# Substitutions at a Nanobody Interface with an ATP-Binding Protein

The target was an ATP-binding protein, or possibly one domain of it. The site was a mostly helical surface, with some loop residues, that mixed hydrophobic and charged side chains.

Target sequence: MKPLTLELLVVPKAVPEVRRAVREHLGGPCPEVQLCVSELLANVINHLGEGTPVTVRLTRTDGGRTRLEVSDPDAYSWLIQRRPGPDDETGRGLLLLDAVALDWGVEQGPGGKTVWCECAL

Starting nanobody sequence: QLQLVESGGGLVQPGGSLRLSCEASGFTSDDDIDYWYRQAPGKQRELVAFIGDDDSTWYADSVKGRFTISRDNAKNTVYLQMNSLRPEDTAIYYCAKLVFHRGGYTDYWGKGTPVTVSS

All structures and outcomes here were predicted by computation, and no affinity was measured. Residues are numbered sequentially along each chain, not by an antibody scheme. Each trial modified, and was compared with, the best design so far, called the baseline.

## CDR2 and the base of CDR3

The first trial, D54Y, replaced a CDR2 aspartate that lay against target Arg23 and formed a salt bridge with it. The substitution was predicted to be neutral for binding. Tyrosine still touched the arginine, so its broad ring may have compensated for the lost charge pair.

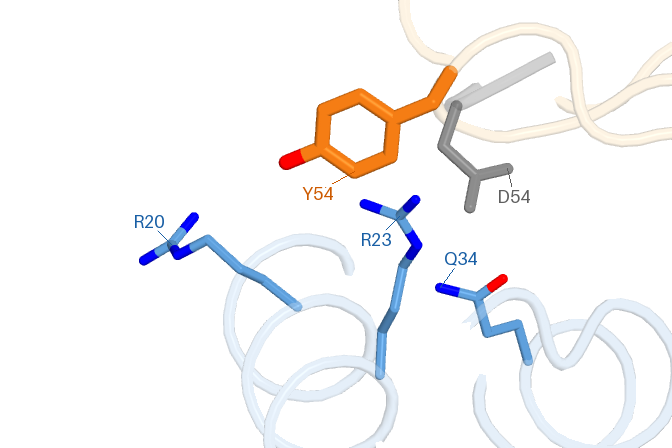
D54Y near target Arg20, Arg23 and Gln34, with the old side chain gray, the new one orange and target residues blue. Here and below, any dashes link polar atoms that lie close in one sampled model; only those that persist from model to model count as bonds in the text.

The second trial combined F50W, D54E and D107E. Binder Phe50 had contacted target Pro31, Leu35 and Val100, while the two aspartates paired with target Arg23 and Arg92, respectively. Modelled engagement waned sharply, and no reliable pose emerged. Each substitution enlarged a side chain while preserving its character, which suggested a problem of fit, although none could be blamed individually.

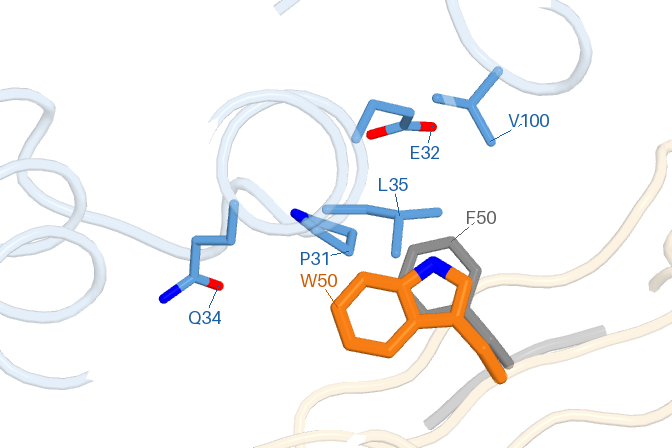
F50W near target Pro31, Leu35 and Val100.

W58M replaced a CDR2 tryptophan resting on target Glu32, Ala99 and Val100. The variant was predicted to bind far worse and could not be placed with confidence. A slender, flexible methionine probably could not cover the surface that the indole ring had spanned.

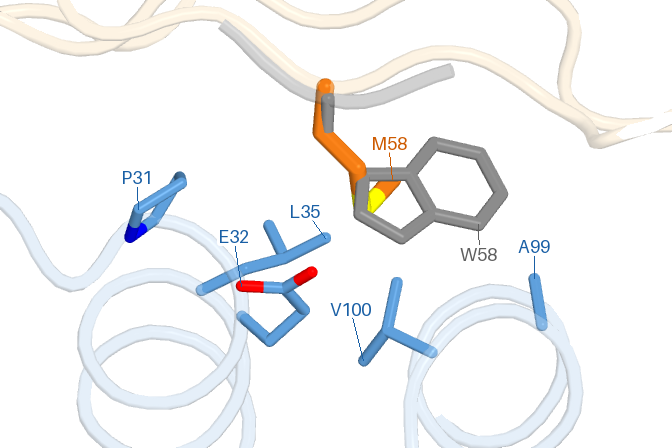
W58M near target Glu32, Ala99 and Val100.

In CDR3, D107P replaced the aspartate paired with target Arg92. Incorporating it greatly reduced predicted affinity and left the pose uncertain. Proline both removes the charge and restricts the backbone, and either effect could have been responsible.

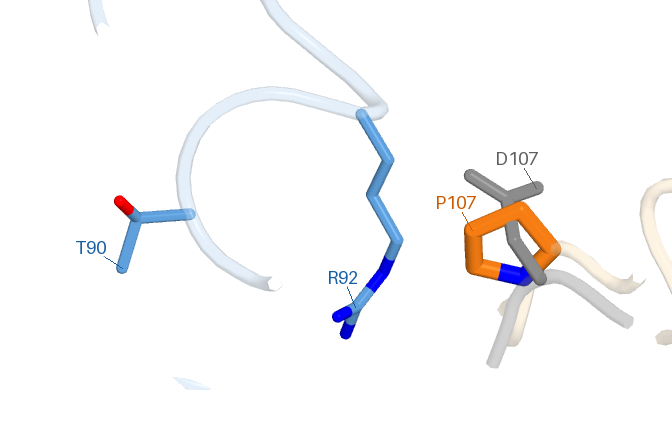
D107P near target Thr90 and Arg92.

D54N exchanged the acidic partner of target Arg23 for its neutral amide. Computed affinity decreased relative to the baseline, with no dependable pose. Read alongside D54Y, this suggested that the position needed either a negative charge or a broad packing surface, and asparagine offered neither.

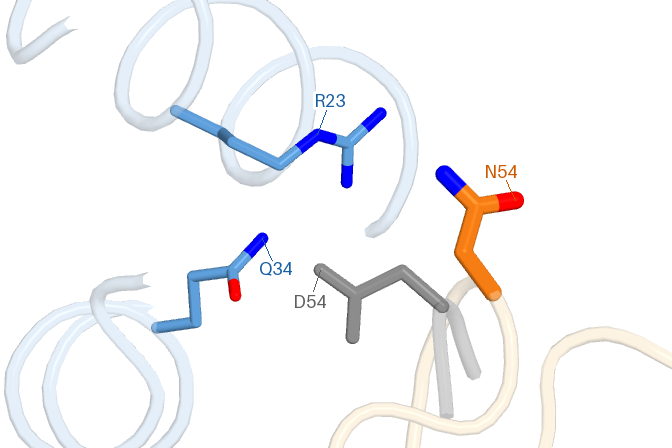
D54N near target Arg23 and Gln34.

## The CDR3 face and its surroundings

T106Y altered a CDR3 threonine that had no persistent target contact. The change was neutral for predicted binding. The tyrosine only grazed target Asn46, probably adding little, and binder Gly103 lost its backbone hydrogen bond to target Glu50. The starting design remained the baseline.

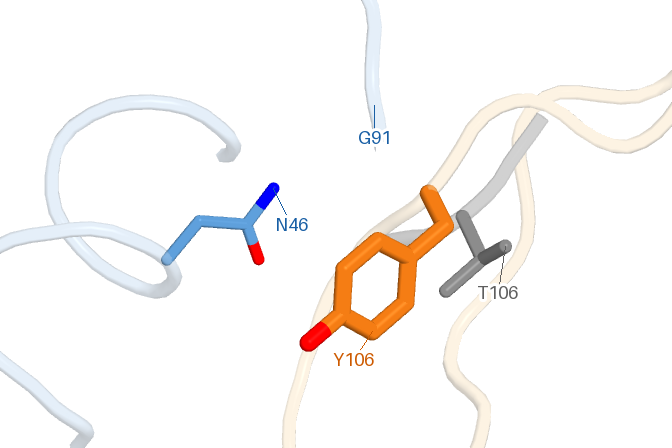
T106Y near target Asn46 and Gly91.

L98F replaced a CDR3 leucine in marginal contact with target Glu39 and Arg92. Modelled engagement intensified markedly, and the variant became the baseline. Phenylalanine packed against target Ala42 and Arg92, and binder Tyr105 gained contact with target Ile45, although some contacts elsewhere lapsed. The ring probably filled space that leucine had left open, while offering arginine a flat face.

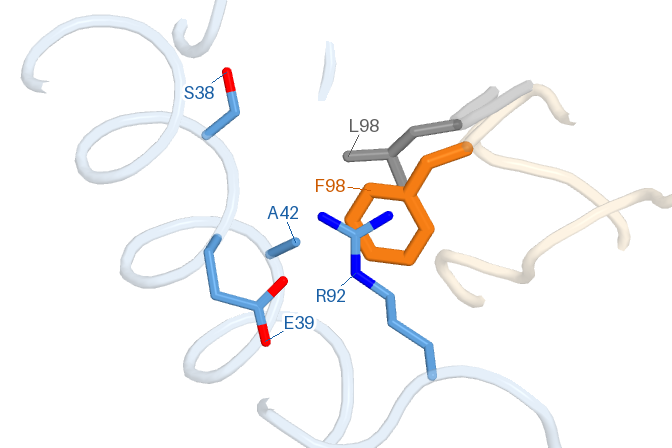
L98F near target Glu39, Ala42 and Arg92.

Y105R replaced a CDR3 tyrosine that touched target Pro12, Ala42 and Ile45 and made a backbone hydrogen bond to target Asn46. The variant was expected to bind much worse. Arginine kept that bond and formed a salt bridge with target Glu39, but the pose shifted, and framework residues Tyr35 and Tyr37 lost contact with target Leu96. The new charge pair apparently could not repay the lost aromatic packing.

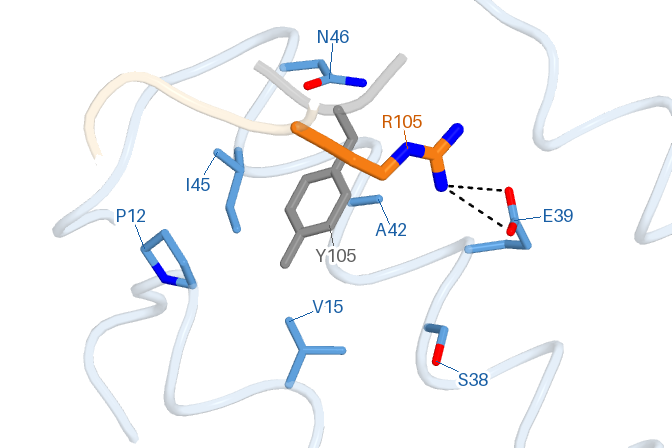
Y105R near target Glu39, Ala42, Ile45 and Asn46.

The next trial combined S56K, F98V and Y105W. Binder Ser56 had touched target Pro31, while the two aromatic residues shared target Ala42 and reached Arg92 and Ile45, respectively. Predicted affinity fell steeply, and no trustworthy pose was obtained. Losing the Phe98 ring plausibly contributed, but the three effects could not be separated.

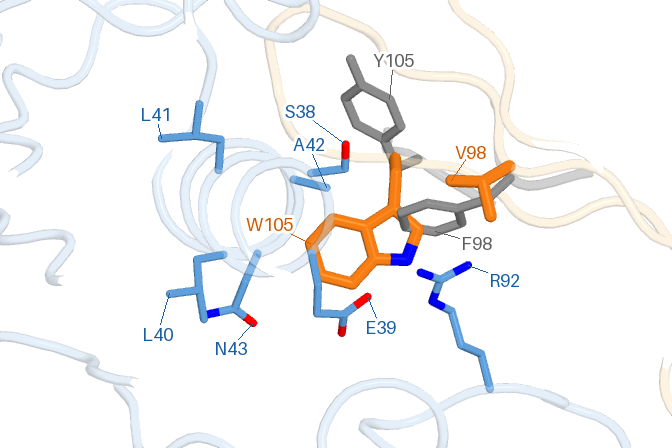
Y105W and F98V, laid onto the earlier design's pose, near target Glu39, Ala42 and Arg92.

T106Y was then tried on the baseline carrying Phe98, where the threonine still lacked a stable partner. Computed affinity decreased. Tyrosine made no lasting contact either, and the contacts did not explain the decline. A substitution tolerated in one background was thus unfavorable in another.

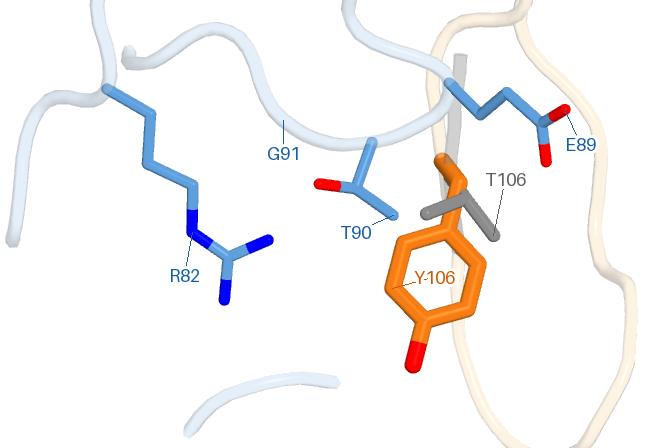
T106Y near target Arg82, Glu89, Thr90 and Gly91.

F100Y added a hydroxyl to a CDR3 ring lying against target Pro12 and Ile45. It was a predicted improvement for binding and was carried into the baseline. Tyrosine retained the proline contact, packed against target Glu50 and formed a hydrogen bond with it. The hydroxyl probably suited this boundary between nonpolar surface and an acidic side chain.

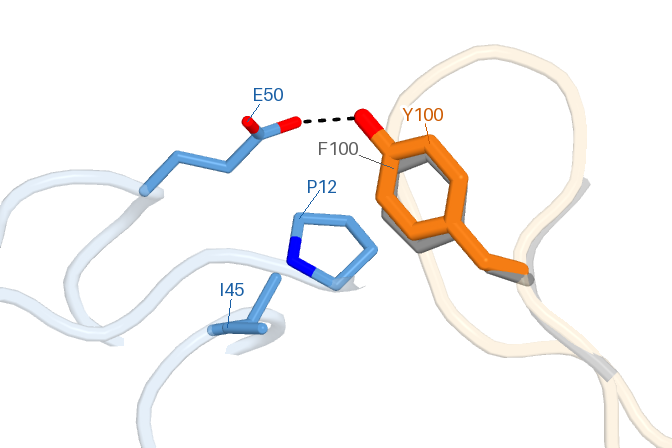
F100Y near target Pro12, Ile45 and Glu50.

Y100W replaced that tyrosine, the partner of target Pro12 and Glu50, with a larger aromatic residue. Engagement waned considerably in the model. Tryptophan touched both residues and target Ile45 as well, but made no hydrogen bond to the glutamate. A well-placed donor on a ring of suitable size seemed to matter more than added surface.

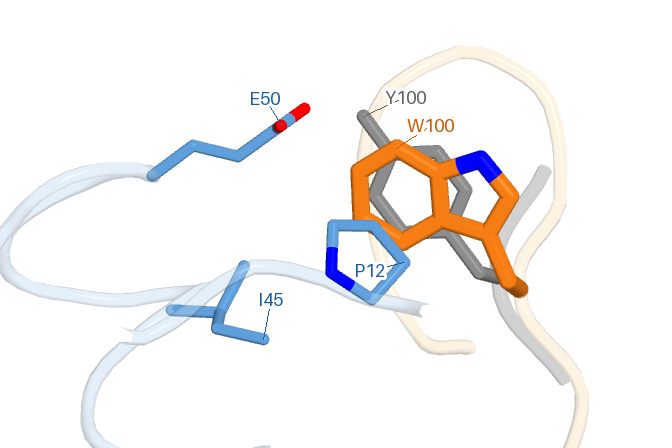
Y100W near target Pro12, Ile45 and Glu50.

## The surfaces around target Pro31 and Pro12

S56I replaced the CDR2 serine that touched target Pro31. The variant was predicted to bind about as well and was not retained. Isoleucine additionally reached target Arg23 and Pro29, but binder Asp54 lost its packing against that arginine and its hydrogen bond to target Gln34. The gains and losses may have cancelled.

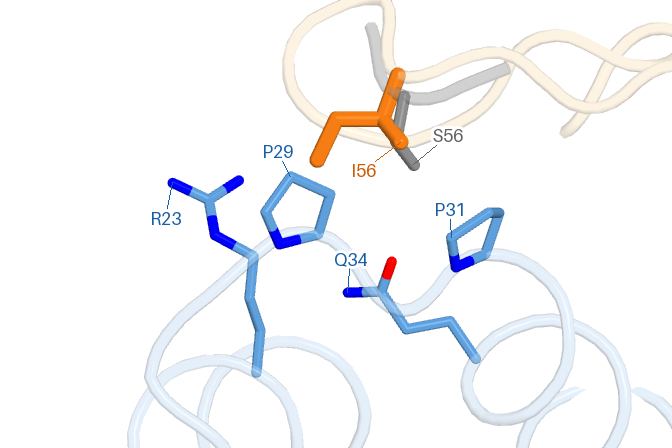
S56I near target Arg23, Pro29, Pro31 and Gln34.

Y100A put a methyl side chain where tyrosine had met target Pro12 and Glu50. It greatly reduced computed affinity. Alanine scarcely reached the proline and lost the glutamate altogether. Binder Tyr105 gained contacts with target Pro12 and Val15, but these apparently could not replace the missing ring and hydroxyl.

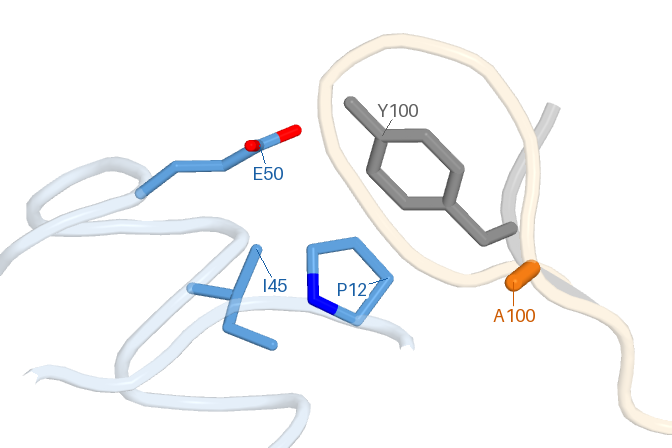
Y100A near target Pro12, Ile45 and Glu50.

S29F, G52L and V99P together changed one residue in each CDR, none previously in steady contact with the target. Predicted affinity increased, and all three entered the baseline. Only Leu52 made lasting contacts, against target Pro31 and Gln34. That packing offered a plausible explanation, although the other substitutions might have helped by shaping their loops.

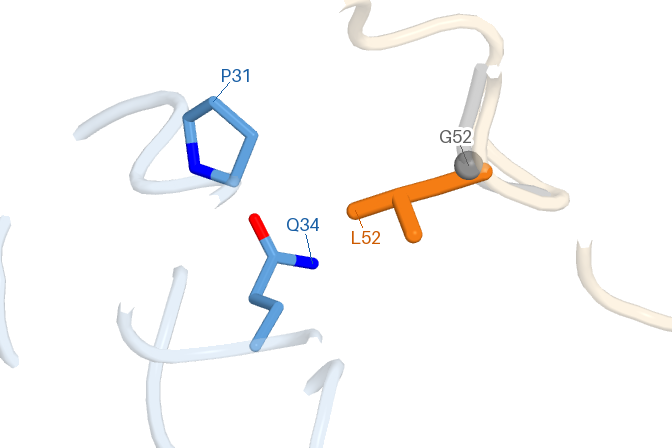
G52L near target Pro31 and Gln34.

L52S changed only the leucine lying against target Pro31 and Gln34. It was a setback for predicted binding. Serine formed a hydrogen bond with the glutamine but gave up the packing, which supported the inference that nonpolar bulk was more useful here than a small polar group.

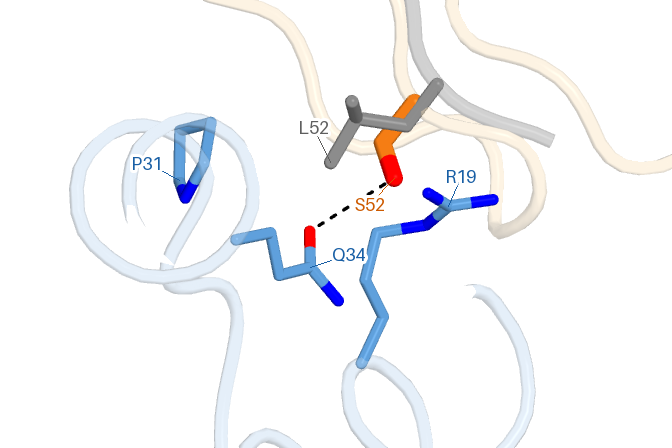
L52S near target Arg19, Pro31 and Gln34.

L52H, D53V and Y100M jointly replaced that leucine, the aspartate paired with target Arg19 and the tyrosine bonded to target Glu50. Modelled engagement waned severely. Histidine touched target Pro31, Gln34 and Leu35 and formed a hydrogen bond to the proline's backbone, while methionine lay against target Pro12, Ala42 and Ile45. Valine found no stable partner. Losing the salt bridge and the glutamate hydrogen bond probably outweighed the new contacts, though no substitution was isolated.

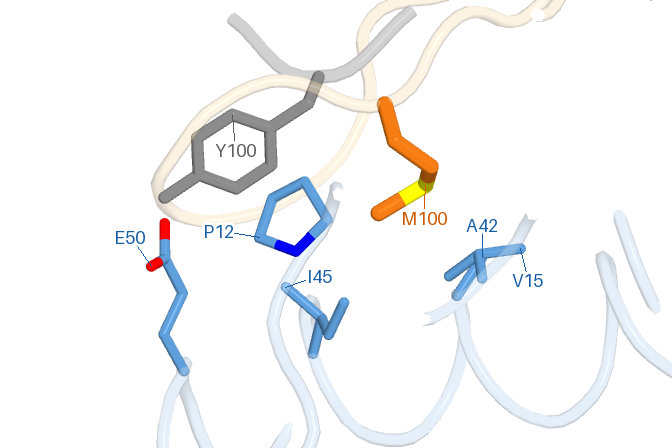
Y100M near target Pro12, Ala42, Ile45 and Glu50.

## The interface as a whole

The best design carried S29F, G52L, L98F, V99P and F100Y. It had a confidently modelled interface and was predicted to bind far better than the starting nanobody.

Final sequence: QLQLVESGGGLVQPGGSLRLSCEASGFTFDDDIDYWYRQAPGKQRELVAFILDDDSTWYADSVKGRFTISRDNAKNTVYLQMNSLRPEDTAIYYCAKFPYHRGGYTDYWGKGTPVTVSS

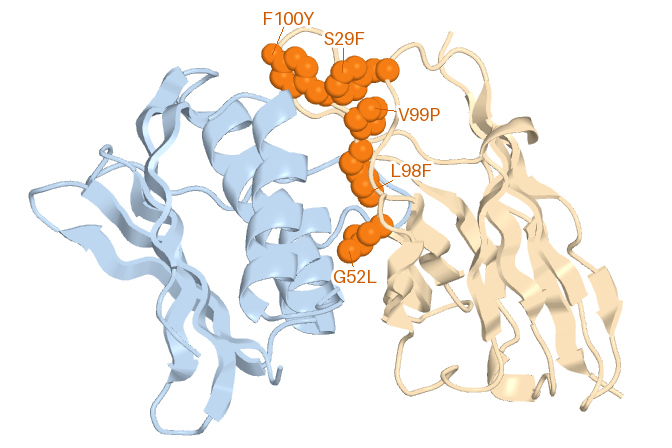
The whole final complex, with the target pale blue, the binder pale orange and side chains differing from the start as orange spheres.

In CDR3, the predictions favored specific aromatic residues: Phe98 against target Arg92, Tyr100 spanning target Pro12 and Glu50, and Tyr105 over target Ala42, Ile45 and Asn46. In CDR2, they favored nonpolar bulk, with Leu52 on target Pro31 and Gln34 and Trp58 reaching target Ala99 and Val100. Binder Phe50 shared this surface but was never varied alone.

Acidic residues completed the modelled arrangement, with binder Asp53, Asp54 and Asp107 paired with target Arg19, Arg23 and Arg92, respectively, although tyrosine was tolerated at position 54. The predictions disfavored serine at binder position 52, asparagine at 54, methionine at 58, alanine or tryptophan at 100, arginine at 105, proline at 107 and, once Phe98 was present, tyrosine at 106. Overall, they favored a new polar contact when it accompanied close packing, and disfavored one gained at its expense.